Client: The target is a caspase family protein from Enterobacteriaceae.

Target sequence: AETRVALVLGSGTYQTNPLPNALNNAGLIAQTLRDLGFSTVEGADLPQAELRGAVANFMTKVREAGPDSIIFVYLSGLGLQHD

Starting nanobody: QVKLEESGGGLVQAGGSLRLSCAASERRSSIYGMAWFRQAPGAEREFVAVIRWYDGDTYYADSVKGRFTISRDNAKVTVYLQMNNLKREDTAVYFCAVASWFDDYTKPEEYNYWGQGTQVTVSS

Computed backbone of the complex, before any changes:
């Protein structure tokens, strides 16, 4: 049986150009992936430390899932979380 | 650091209602989800309900579906738990928790910040 692992990160709040649909899309994607059996790490507007934690957790899941797993990554937004 | 302050616990007769509140500190970007857990004497913390902060979607433990409602006030950064039709098995210390991101939202180890807990006691 294949293991399904996903990372879904959205960003919807920007100082100059808000993208609220990006956050809504991330939530819909994350729920859809969970419904399809993906072990899903999800977050929104993560600061750098929390982003590193989420990505590290995701990478651990990927390593544990093995080479025949299905990996899905969804990233949206304009990078406000890097400041 | 997110600091959490719970209130609203107390003694209530079976069939009654209580509303719990949990106010978070002002660090909004650290909040992806807010949840309630509970712990009866001698038991492990049990997931009750969670709300995903940015879209308001909610999830409940089967044991409380239809009786408990989690809701939020974005402006006050506060989550509520409306508990109706309370039963003796609902007696527990109720904890508010915050996660900065989700993996398995039903597991306590996924939550970064916790409140002090508020006692709910349901008498017959």

Consultant: All the structures and binding effects discussed here are computed predictions, not measurements.

Client: Numbering each chain sequentially, the nanobody's Tyr54 in CDR2 packs against target Leu23 and Ala44 and hydrogen-bonds to the Gly27 backbone. What is your verdict on Tyr54Trp: tighter, looser or the same binding?

Consultant: Looser, by prediction, with no reliable pose. The larger ring may fit poorly against this target helix.

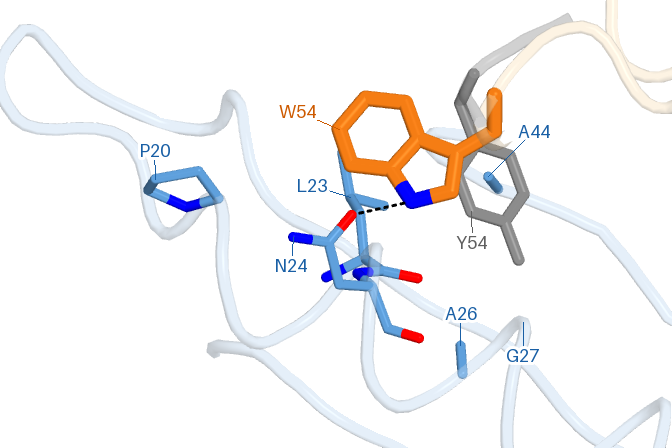
Tyr54Trp near target Leu23, Gly27 and Ala44, with the old side chain gray, the new one orange and target residues blue. Throughout, dashed lines are the polar contacts of just the one model drawn; a bond that most other predictions lack is treated as absent in the text.

Client: The nanobody's Phe102 in CDR3 lies against target Glu42, and their backbones share a hydrogen bond. Summarise the binding consequence of Tyr54Trp + Phe102Asn.

Consultant: Reduced predicted binding, again without a dependable pose. Asparagine gives up the aromatic surface, but Tyr54Trp is already unfavorable alone, so I cannot separate their effects.

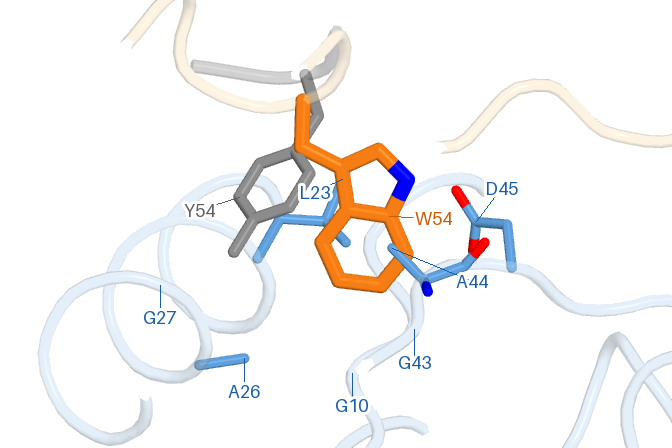
Tyr54Trp overlaid on the earlier pose, near target Leu23, Gly27 and Ala44.

Client: Tyr32 in CDR1 hydrogen-bonds to target Glu42 and packs along Glu42, Gly43 and Ala44. Could Tyr32Phe boost affinity?

Consultant: No, the prediction is weaker binding and an uncertain placement. Only the hydroxyl is removed, which suggests that its bond to Glu42 matters.

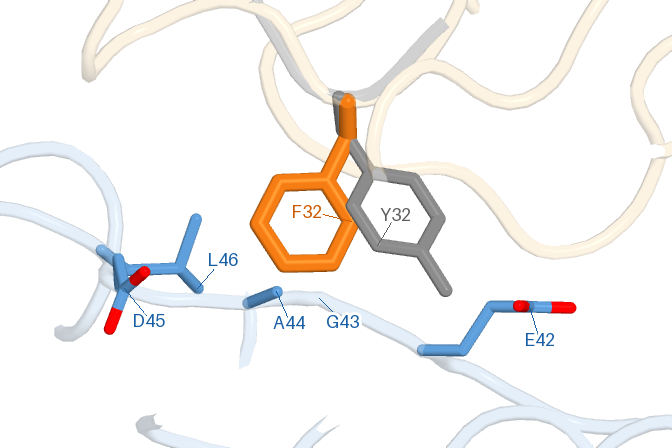
Tyr32Phe overlaid on the earlier pose, beside target Glu42, Gly43 and Ala44.

Client: So if I introduce Phe102Trp, at that contact with target Glu42, does binding go down?

Consultant: No, it is predicted to hold about steady. Tryptophan keeps the packing and backbone bond and adds a hydrogen bond to Glu42, while the nanobody's Ser30 gains one to target Glu50. These additions bring no clear benefit, so the starting design remains the running best.

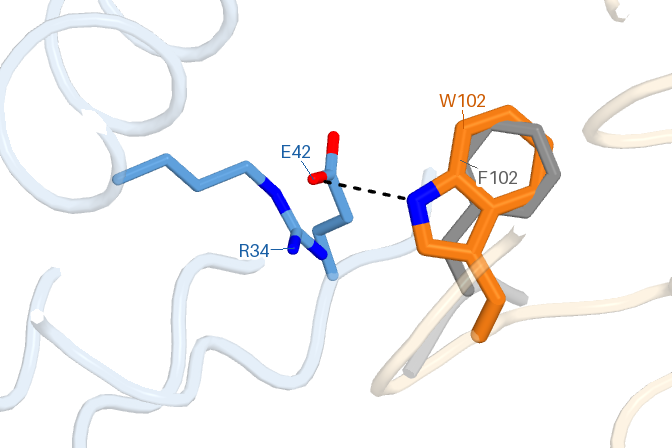
Phe102Trp with target Arg34 and Glu42.

Client: Ser29 in CDR1 only grazes target Asp45 and Pro47. Asp103 in CDR3 hydrogen-bonds to target Asn57 and, through backbone, to Arg34, and rests against Lys61 in a salt bridge. Is Ser29Thr + Asp103Gln tighter, looser or the same?

Consultant: Looser in the prediction, with no trustworthy pose. Losing the charge opposite Lys61 is a plausible cause, though this round isolates neither mutation.

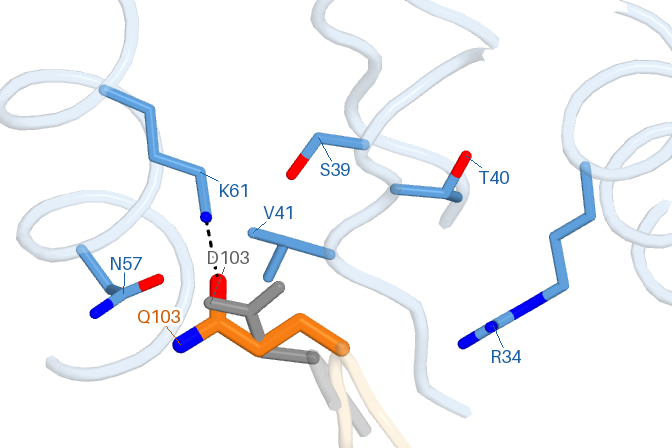
Asp103Gln near target Arg34, Asn57 and Lys61.

Client: How would you summarise Asp103Asn alone, at the same salt bridge?

Consultant: Greatly reduced predicted binding, and no settled pose. Asparagine has nearly the shape of aspartate but is neutral, which points to the negative charge as the important feature.

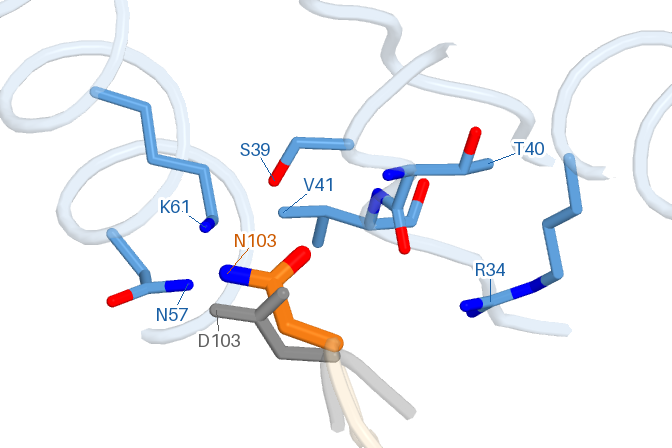
Asp103Asn overlaid on the earlier pose, near target Arg34, Asn57 and Lys61.

Client: Could Asp103Gly, removing that side chain altogether, improve affinity?

Consultant: No, binding is expected to fall, and the pose is uncertain. Glycine offers target Lys61 no partner and may also make the loop floppier.

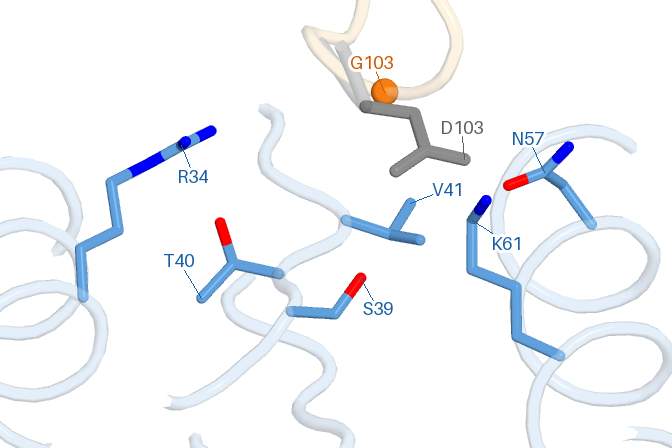
Asp103Gly with target Arg34, Asn57 and Lys61.

Client: Back to Tyr54, with its packing and its bond to the target's Gly27 backbone. If I introduce Tyr54Phe, does binding drop?

Consultant: No, predicted binding goes up, making this the running best. Phenylalanine keeps Leu23 and Ala44 and packs against Gly27 instead of bonding to it. The nanobody's Ser30 also gains side-chain and backbone hydrogen bonds with target Glu50. This largely nonpolar patch seems to suit a plain ring smaller than tryptophan's.

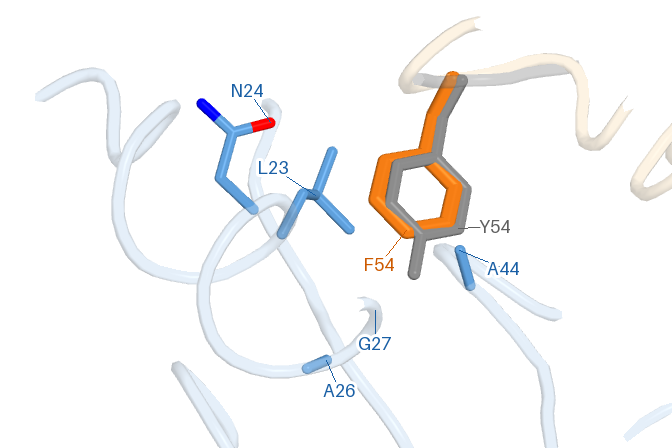
Tyr54Phe beside target Leu23, Gly27 and Ala44.

Client: With Phe54 in place, Tyr59 in CDR2 hydrogen-bonds to target Gln31 and leans on it. What is the verdict on Tyr59His?

Consultant: Much looser, as modelled, with no convincing pose. Histidine can form hydrogen bonds too, but it may be too short to reach and cover Gln31.

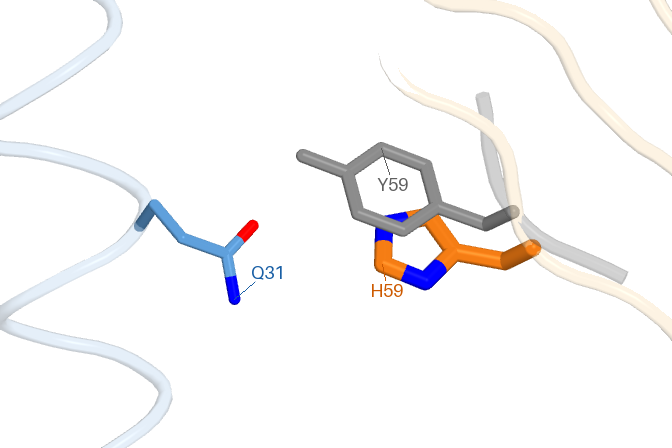
Tyr59His and target Gln31.

Client: Phe54 contacts target Leu23, Gly27 and Ala44, and Phe102 sits on Glu42. Summarise the consequence of Phe54Trp + Phe102Trp.

Consultant: Reduced computed binding. Trp54 touches target Leu23, Asn24, Ala26 and Gly27 but leaves Ala44, while Trp102 again adds a hydrogen bond to Glu42. The nanobody loses Ser30's backbone bond to Glu50 and Asp103's bond to Asn57. The earlier single mutations make Trp54 the likelier cause, perhaps because its bulk shifts the interface.

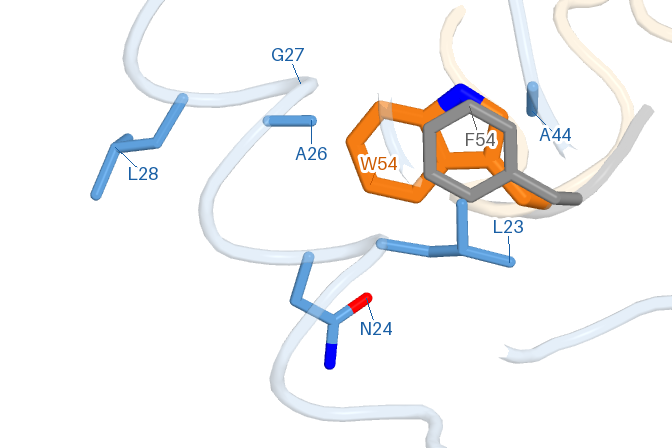
Phe54Trp near target Leu23, Asn24, Ala26, Gly27 and Ala44.

Client: Could Phe102Gly, at the packing contact and backbone bond with target Glu42, boost binding?

Consultant: No, it is predicted to weaken binding sharply, leaving no reliable pose. Glycine can still make backbone bonds, so the ring probably matters for covering Glu42 or steadying the loop.

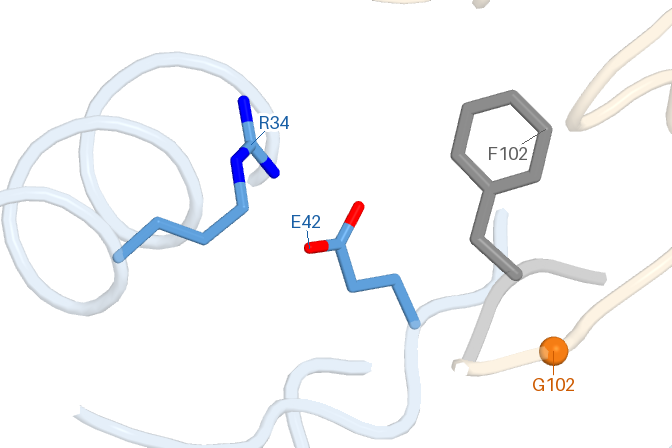
Phe102Gly with target Arg34 and Glu42.

Client: Tyr59 engages target Gln31, while Asn112 in CDR3 has no lasting target contact. If I introduce Tyr59Trp + Asn112Asp, does binding go down?

Consultant: No, it rises in the prediction, and both mutations join the running best. Trp59 keeps the hydrogen bond and packing with Gln31, Asp112 makes no steady contact, and the nanobody's Arg52 now rests on target Gly27. A large ring with a hydrogen-bond donor plausibly suits Gln31, but neither mutation can be credited alone.

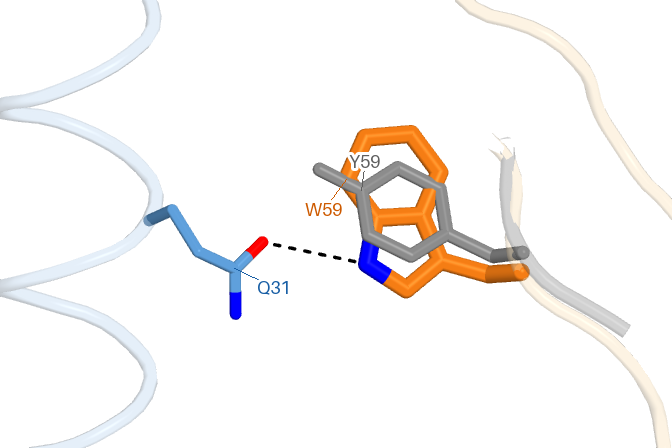
Tyr59Trp and target Gln31.

Client: In this design Asp103 packs against target Val41 and Lys61, keeping its salt bridge and its backbone bond with Arg34. Is Asp103Thr tighter, looser or the same?

Consultant: Looser, by prediction. Threonine retains the Arg34 bond and touches Ser39, Thr40 and Lys61, but the salt bridge goes, as does the packing of the nanobody's Tyr105 on Arg34. New packing apparently cannot replace the charge.

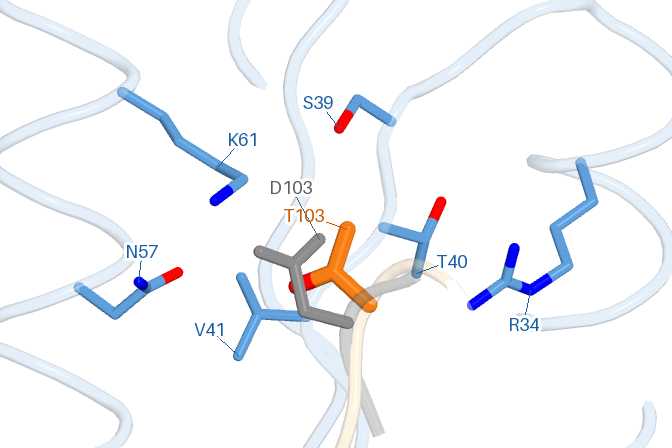
Asp103Thr among target Arg34, Ser39, Thr40, Val41 and Lys61.

Client: Trp101 in CDR3 nestles against target Val41, Leu46, Gly53, Ala54 and Asn57. Summarise the effect of Trp101Tyr.

Consultant: Strongly reduced predicted binding. Tyrosine keeps those contacts except Asn57. Its smaller ring probably underfills this mostly hydrophobic site between the target's strand and helix.

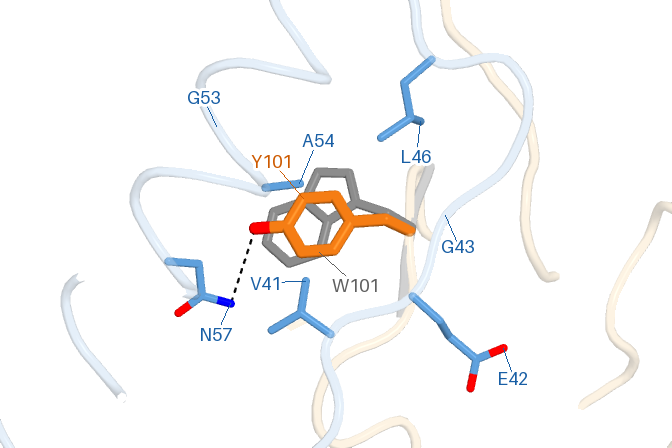
Trp101Tyr near target Val41, Gly53, Ala54 and Asn57.

Client: Arg52 in CDR2 forms a salt bridge with target Glu42 and packs against Gly27. Could Arg52His raise affinity?

Consultant: No, the predicted loss is large, and no clear pose emerges. Histidine is shorter and mostly uncharged at neutral pH, so it probably cannot sustain the salt bridge.

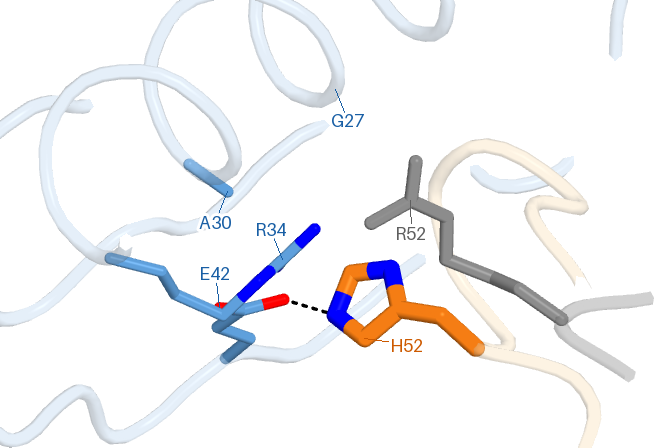
Arg52His with target Gly27, Arg34 and Glu42.

Client: Glu110 in CDR3 makes no consistent contact with the target. So if I introduce Glu110Phe, does binding go down?

Consultant: No, modelled binding goes up, and this becomes the running best. Phe110 only brushes target Asn57, and the nanobody's Asp103 stops packing against Val41. The contacts do not explain the gain.

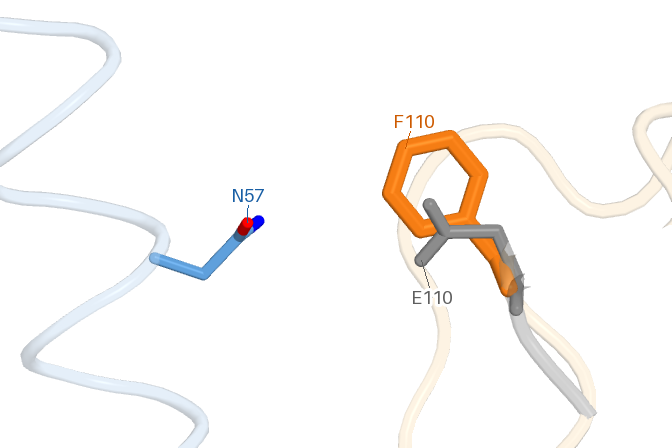
Glu110Phe and target Asn57.

Client: With Phe110 present, Arg52 still pairs with target Glu42 and touches Gly27. What is the verdict on Arg52His now?

Consultant: Again much looser by prediction, with the placement unresolved. The long, positively charged side chain seems just as necessary in this background.

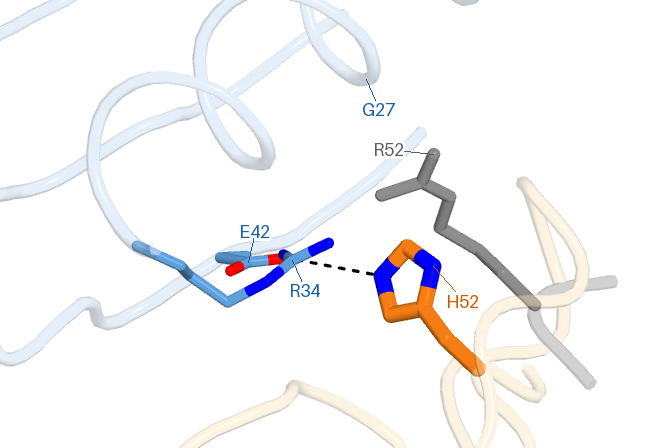
Arg52His near target Gly27, Arg34 and Glu42.

Client: Trp101 still contacts target Val41, Leu46, Gly53, Ala54 and Asn57. How would you summarise Trp101Tyr in this design?

Consultant: Reduced predicted binding, though less severely than before. Tyrosine again loses Asn57 and keeps the rest, supporting the idea that this site needs the larger ring.

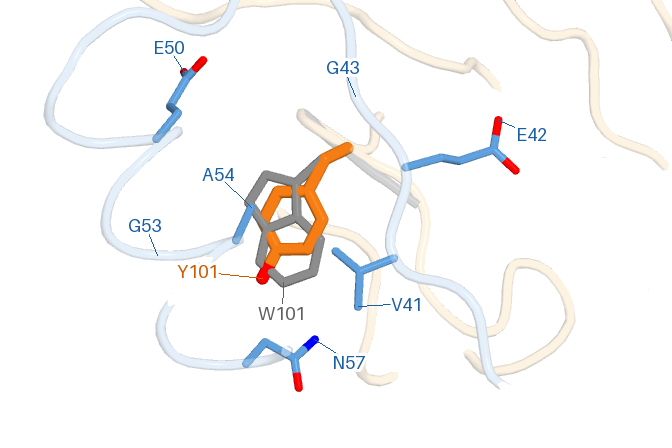
Trp101Tyr beside target Val41, Gly53, Ala54 and Asn57.

Client: Which design is best overall?

Consultant: The one carrying Tyr54Phe + Tyr59Trp + Glu110Phe + Asn112Asp. It is predicted to bind far better than the start, with a confidently modelled interface.

Final nanobody: QVKLEESGGGLVQAGGSLRLSCAASERRSSIYGMAWFRQAPGAEREFVAVIRWFDGDTWYADSVKGRFTISRDNAKVTVYLQMNNLKREDTAVYFCAVASWFDDYTKPEFYDYWGQGTQVTVSS

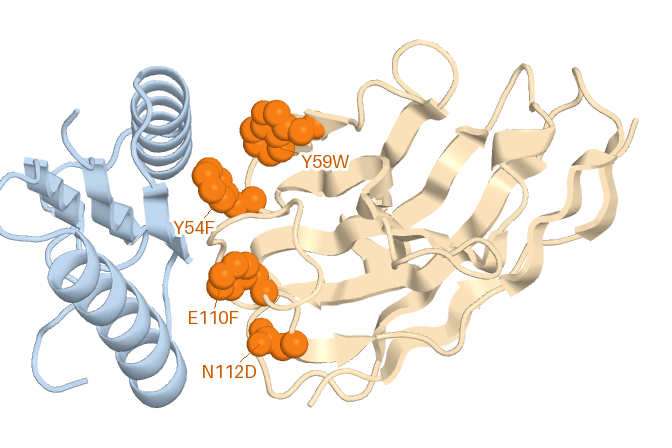
The final complex, with the target pale blue, the nanobody pale orange and side chains that differ from the start as orange spheres.

Client: What does this target want from a binder?

Consultant: The predictions favor surrounding target Glu42 with Arg52's positive charge, Tyr32's hydroxyl and an aromatic residue at 102, where phenylalanine and tryptophan do about equally well alone. They favor Trp101 in the hydrophobic site by target Val41, Leu46 and Ala54, and the negative charge of Asp103 opposite target Lys61.

Along the target helix bearing Leu23 and Gln31, they favor phenylalanine at nanobody position 54 and a large hydrogen-bonding ring at 59, with tryptophan's advantage seen only alongside Asp112. Phe110 is favored for unclear reasons. In supporting contacts, the nanobody's Ser30 and Ser100 meet target Glu50, and Tyr105 meets Arg34.

The predictions argue against neutral residues at 103, histidine at 52 or 59, tryptophan at 54, phenylalanine at 32, tyrosine at 101 and glycine at 102.